# Tuning a minibinder against a Fulvimarina DUF1499 protein

The target is a DUF1499 domain-containing protein from Fulvimarina, possibly one domain of the full protein. Its binding site combines a largely hydrophobic helical region near the N-terminus with a strand and nearby loops.

Target sequence: MGKRFKIFAAGLGLFGLAAAGTFYLLGPERVWRLAGDPDQGSVDWDAIERSPNPNDALACSVAACATPAEITLPLYDATPEELLKEADEIIRGGTLSGNVQRVDDGQDPNAKRYVVRTPLMGYPDTLNLGVRAVEGRAGLLLYSRSLLGRSDLGANRRRIQKIIDALRPKSLPEA

The starting 73-residue minibinder: MSKETIKKFRYVFLFSDLSLIVILLELSKDKKAKKYAKKYYKELKKEAKKFDKDLYEYFSPFFDLIDRLIERQ

The two are predicted to dock like this:
């Protein structure tokens, strides 16, 4: 107790408080950029290089991607364009915790990409959204991955699940 | 003081120390200060892991950043 408390109390010094204040006031995102670009780019849905750490999650509609996914989605009774628009509105519309910034250039009509930052610390994750025509219906593809950390504590999977839950299930055909 | 409030102070203390370590590694020109920051960081990370698994995991991205910064030195 004493040694462990003394170690954690060392950060209460004037320099520690000033450092913490500077970090917080300037914005955590500037600090995290020291590790790299929070926008980790587009993905090939059929050949995603999965993280060696438990800090990503993939969801794909049946037959929509060749990369093995831990979450299987239904096909949707919508056009790919309608599905993309609905998913984008959910992603940017306040359903997700923290901050969401769209970062793709709009060149791919079947994809969008976001940097999602966790509450408080602002840890950056990249969220890729895709749609595909599958057997006359629309398939949904979601890939969420952390820039930093050896474990996301399930955060990327929970983010995907929030998006799935917010889609209107009554408008979804059975696969 | 409640147990939950004491737990929150542990997070603030660790955040403060890690913030200072980043400042020393990235902004200091003093080689001795950087060497101290690296040594203290290693002990701090080790003690956080032994003391509180949830605390350690919450700061895992911050530890990863600092690990990368040290590798660049």
């Amino acid at each position: 107790m004493g040694k462990r408390f003394k170690i954690f109390a060392a950060g209460l010094g004037l320099f520690g408080l000033a450092a913490a204040g500077t970090f917080y006031l300037l914005g955590p995102e500037r600090v995290w950029r020291l590790a790299g670009d929070p926008d980790q780019g587009s993905v090939d849905w059929d050949a995603i290089e999965r993280s060696p750490n438990p800090n990503d999650a993939l969801a794909c509609s049946v037959a929509a991607c060749a990369t093995p996914a831990e979450i299987t989605l239904p096909l949707y009774d919508a056009t790919p364009e309608e599905l993309l628009k609905e998913a984008d509105e959910i992603i940017r519309g306040g359903t997700l915790s923290g901050n969401v910034q769209r970062v793709d250039d709009g060149q791919d009509p079947n994809a969008k990409r976001y940097v999602v930052r966790t509450p408080l610390m602002g840890y950056p994750d990249t969220l890729n959204l895709g749609v595909r025509a599958v057997e006359g219906r629309a398939g949904l593809l979601l890939y969420s991955r952390s820039l930093l950390g050896r474990s996301d504590l399930g955060a990327n999977r929970r983010r995907i699940q929030k998006i799935i839950d917010a889609l209107r299930p009554k408008s979804l055909p059975e696969a | 003081m409640s147990k939950e409030t004491i737990k929150k102070f542990r997070y603030v203390f660790l955040f403060s120390d890690l913030s200072l370590i980043v400042i020393l590694l990235e902004l200091s020109k003093d080689k001795k200060a950087k060497k101290y920051a690296k040594k203290y960081y290693k002990e701090l990370k080790k003690e956080a892991k032994k003391f509180d698994k949830d605390l350690y995991e919450y700061f895992s991205p911050f530890f990863d950043l600092i690990d990368r910064l040290i590798e660049r030195q």

All structures and effects on binding here are computational predictions, not measurements. Each round mutates the template, meaning the best design so far. The binder meets the target mainly through helices 1 and 3.

## Round 1: P61->I/D64->N

P61->I/D64->N is predicted to be severely damaging. In the template's helix 3, P61 rests against target Y123, L148 and G149, while D64 hydrogen-bonds to the G149 backbone. The mutant cannot be placed reliably, so there are no new contacts to compare.

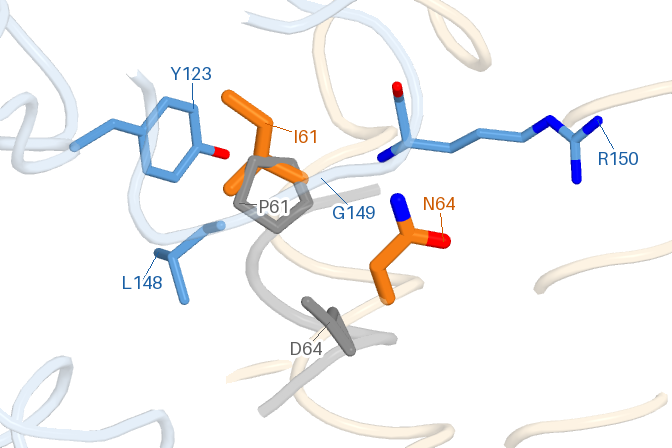
P61->I/D64->N near target Y123, L148 and G149, with old side chains gray, new ones orange and target residues blue. In every panel, a dashed line is a polar contact in that particular model; the text goes by what most predictions agree on, which may be fewer bonds.

## Round 2: D17->S/L69->V

With D17->S/L69->V, the modelled interface deteriorates. Serine in helix 1 loses the aspartate's hydrogen bond to the target G11 backbone, while valine in helix 3 still touches target L34. The missing bond may matter, but so may the smaller side chain at 69.

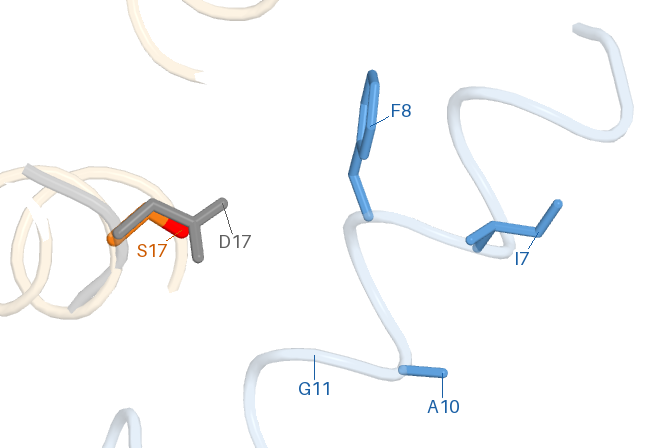
D17->S beside target I7, F8, A10 and G11.

## Round 3: D17->A/F62->P

D17->A/F62->P is predicted to weaken binding. Alanine also loses the bond to target G11. In helix 3, F62 lies against target F23, W32 and M121, whereas proline meets W32 and Y123, and the binder shifts. Proline offers less surface and may also strain the helix.

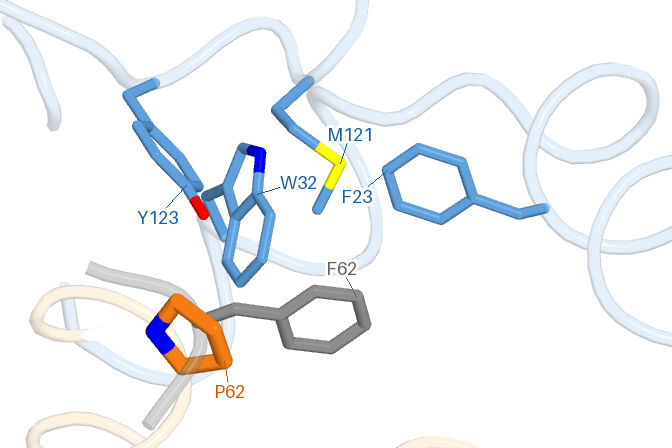
F62->P among target F23, W32, M121 and Y123.

## Round 4: F13->Y/F62->P

F13->Y/F62->P is predicted to be harmful. Tyrosine preserves helix 1's contacts with target A9 and L12. Proline again trades target F23 and M121 for Y123, and binder F59 also leaves M121, making position 62 the likelier cause.

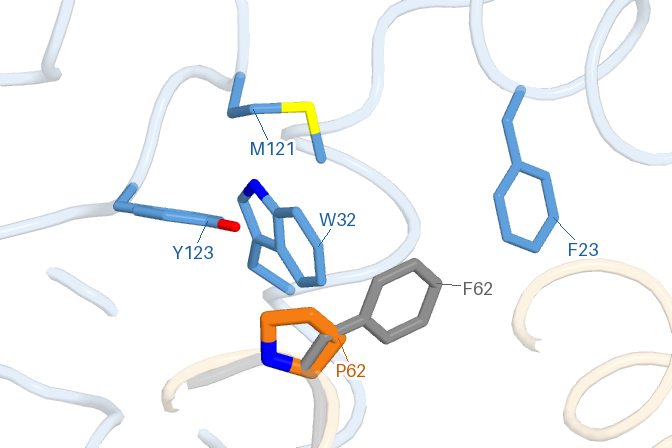
F62->P with target F23, W32, M121 and Y123.

## Round 5: R68->H/L69->F

The modelled interface deteriorates sharply with R68->H/L69->F. Late in helix 3, R68 touches target A35 and bonds to the L147 backbone, while L69 meets target L34. The rigid rings may fit poorly here, but no dependable bound structure emerges to check this.

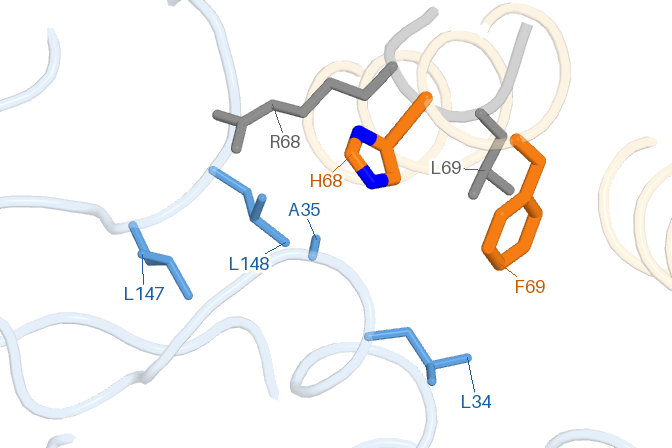
R68->H/L69->F near target L34, A35, L147 and L148.

## Round 6: F51->D/F62->N

F51->D/F62->N is predicted to weaken binding greatly. Asparagine touches target W32 and hydrogen-bonds to Y123 but gives up F23 and M121, probably a poor exchange on a greasy surface. Position 51 in helix 2 has no lasting target contact either way, though a charge there could disturb the binder's fold.

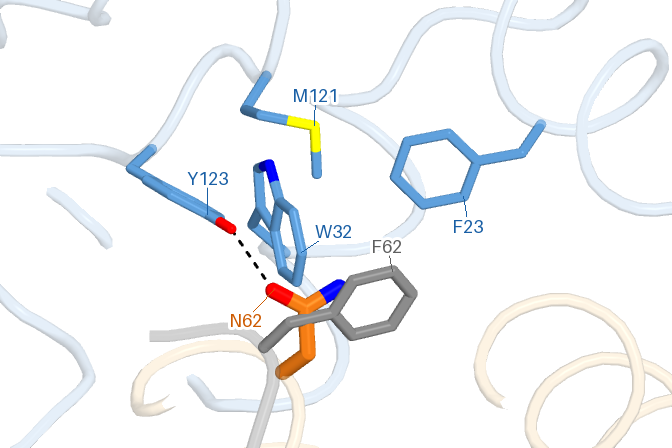
F62->N among target F23, W32, M121 and Y123.

## Round 7: E47->Y/F62->A

E47->Y/F62->A is predicted to be very harmful. Helix 2 loses only a glancing contact with target R4. Alanine at 62 reaches just target W32, suggesting that a methyl group cannot fill the ring's space.

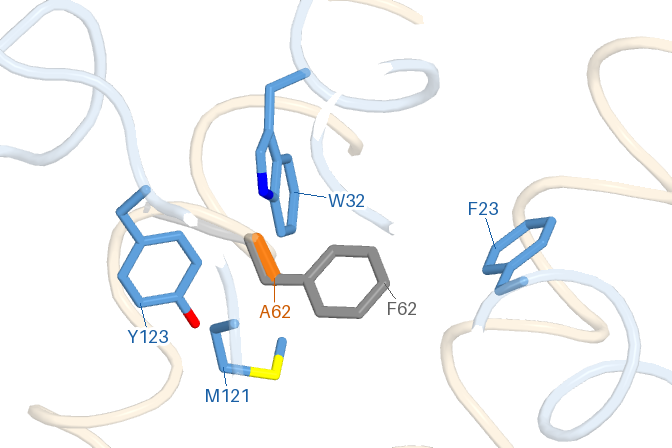
F62->A beside target F23, W32, M121 and Y123.

## Round 8: F13->M/F62->L

Under F13->M/F62->L, the modelled interface deteriorates. Methionine lets go of target A9 and L12, leucine keeps only target W32, and binder L20 loses target F15. Both replacements are hydrophobic, so shape seems to matter too.

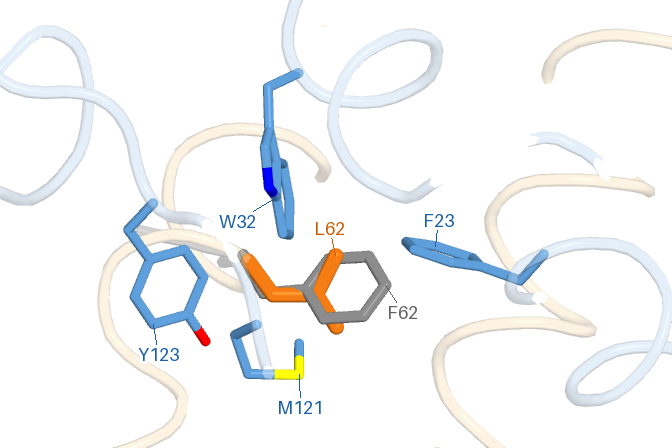
F62->L among target F23, W32, M121 and Y123.

## Round 9: F62->A/R68->K

F62->A/R68->K is predicted to be highly damaging. Alanine again retains only target W32, while lysine stays on target A35 without arginine's bond to L147. The resemblance to round 7 points toward the alanine, though neither round isolates it.

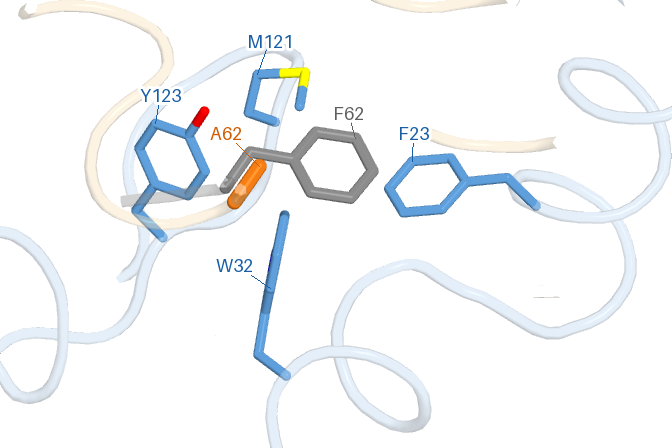
F62->A with target F23, W32, M121 and Y123.

## Round 10: E57->K/S60->Q

E57->K/S60->Q is predicted to be tolerated, with no real gain, so the template stays. In helix 3, position 57 touches target L153 with either charge, and position 60 still only grazes target G149 to S151. Binder F62 loses target F23 as binder I23 picks it up, so that particular F62 contact appears dispensable.

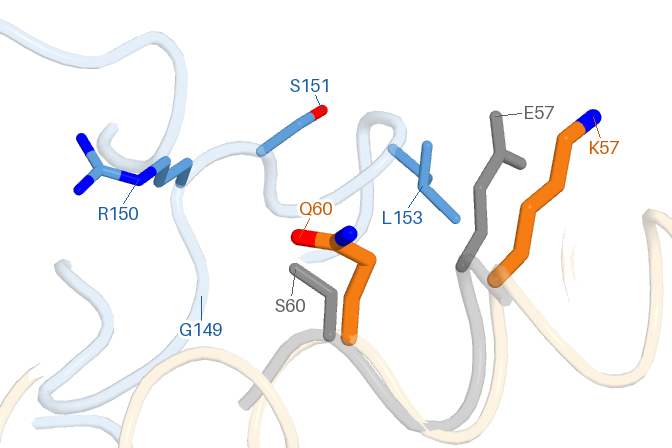
E57->K/S60->Q near target G149, R150, S151 and L153.

## Round 11: F62->I/L65->V

F62->I/L65->V is predicted to weaken binding drastically. One turn from F62, the template's L65 nestles among target V31, W32, L34, A35 and L148. The mutant has no trustworthy placement. Smaller, beta-branched residues may underfill this patch and suit the helix less well.

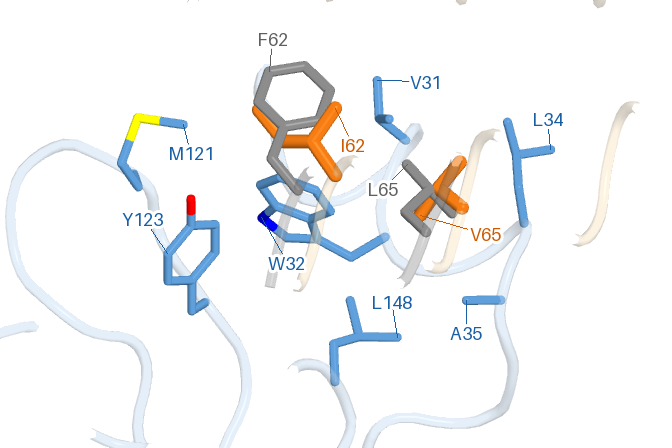
F62->I/L65->V among target V31, W32, L34, A35, M121 and L148.

## Round 12: S19->V/D54->E

With S19->V/D54->E, the modelled interface improves, and this becomes the template. Valine in helix 1 meets target A19 and F23 as serine does, but is plausibly a better match for these nonpolar partners. The longer glutamate in helix 3 just brushes target L153. The binder also shifts, moving its S16 from target G16 to F15, so neither mutation earns sole credit.

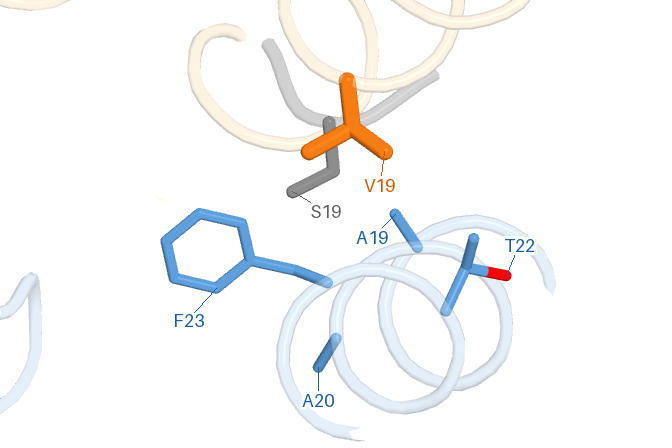
S19->V beside target A19, A20, T22 and F23.

## Round 13: S16->T/R72->E

S16->T/R72->E is predicted to be harmful. Position 16 moves from target F15 to G16. At the end of helix 3, arginine's hydrogen bond to the target L34 backbone disappears, presumably because a glutamate side chain cannot donate one.

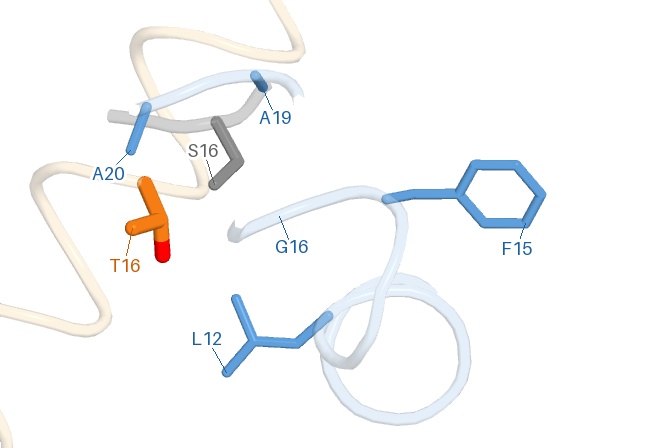
S16->T near target L12, F15, G16 and A19.

## Round 14: L20->E/R68->N

The modelled interface deteriorates with L20->E/R68->N. Glutamate in helix 1 contacts target F15 more than leucine does, but may pay for bringing charge to a nonpolar surface. The short asparagine loses arginine's backbone bond, which in this template goes to target A35, and the binder shifts.

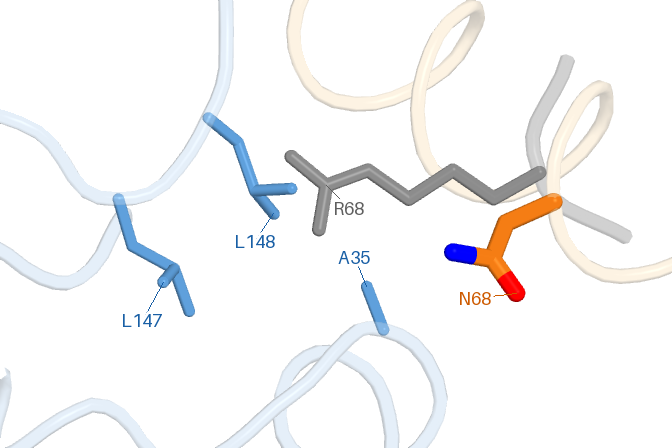
R68->N beside target A35, L147 and L148.

## Round 15: Y58->L/P61->N

Y58->L/P61->N is predicted to be severely damaging. In helix 3, Y58 lies against target M121 and L153 and makes a backbone hydrogen bond to Y123, while leucine merely skims Y123. Asparagine at 61 keeps target Y123 and L148 but loses G149. Together they appear to loosen this end of the helix from the target.

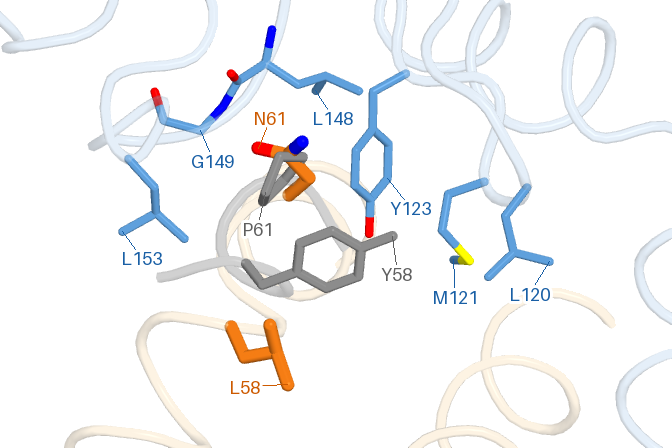
Y58->L/P61->N among target M121, Y123, L148, G149 and L153.

## Round 16: E57->Y/D67->E

E57->Y/D67->E is predicted to strengthen binding, and both mutations join the template. Tyrosine keeps target S151 and L153 and adds packing against R150. Glutamate, one carbon longer than the unengaged D67, forms a salt bridge with that same arginine. Binder S60 also settles against this loop. Either mutation could drive the gain.

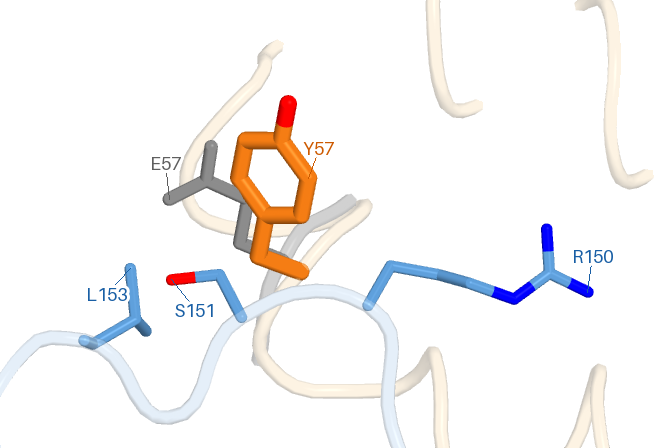
E57->Y beside target R150, S151 and L153.

## Round 17: D17->N/R68->K

D17->N/R68->K is predicted to be advantageous and is carried forward. Asparagine rests on target F15, which aspartate only grazes, perhaps because a neutral group sits more easily by the ring. Lysine keeps target A35 but loses the backbone bond. Elsewhere, binder Y11 and F59 gain target M121, and binder L20 gains F15.

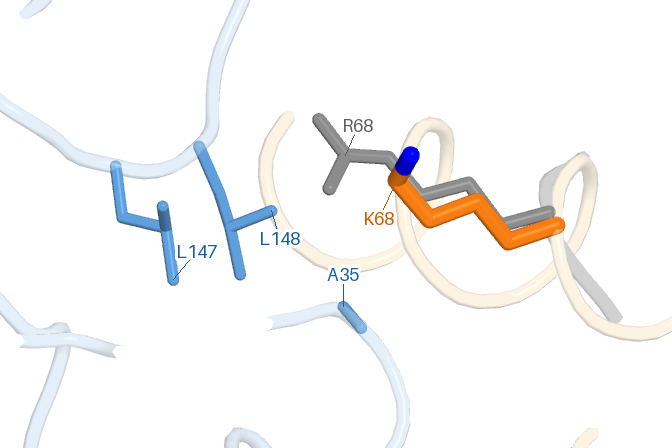
R68->K near target A35, L147 and L148.

## Round 18: V12->L/R72->M

V12->L/R72->M is predicted to be harmless but no better, and is not kept. Leucine in helix 1 retains target L12 and adds G16, while methionine forfeits the bond to target L34. The effects may cancel, or both may be small.

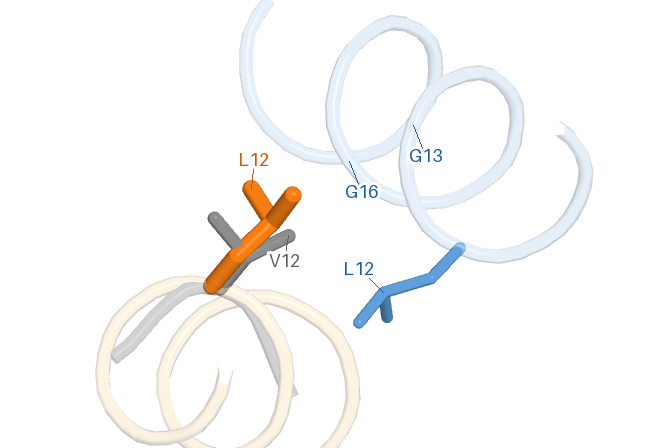
V12->L beside target L12, G13 and G16.

## The resulting design

The best design comes from round 17 and carries D17->N/S19->V/D54->E/E57->Y/D67->E/R68->K. Its interface is modelled with confidence and is predicted to be far better than the starting one.

Final sequence: MSKETIKKFRYVFLFSNLVLIVILLELSKDKKAKKYAKKYYKELKKEAKKFDKELYYYFSPFFDLIEKLIERQ

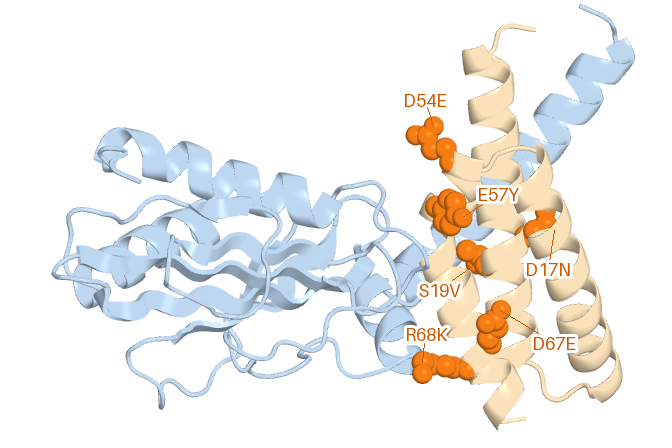
The final complex, with the target pale blue, the binder pale orange and side chains that differ from the start as orange spheres.

## What this target wants

Because mutations come in pairs, preferences at single positions are inferences. In binder helix 3, the predictions favor keeping an aromatic Y58 against target M121, P61 by target Y123 and L148, and the bulky hydrophobes F62 and L65 around target W32. Every pair that replaces one of these fares worse, even with leucine or isoleucine at 62.

Around target R150, they favor tyrosine at binder position 57 together with glutamate at 67. Along helix 1, they favor uncharged side chains facing the target's hydrophobic helix, including valine at 19 and asparagine at 17. Binder position 68 appears to suit a long, flexible arginine or lysine.

The predictions argue against shrinking the central hydrophobes or making them polar, and more tentatively against serine or alanine at 17, a negative charge at 20, and histidine or asparagine at 68.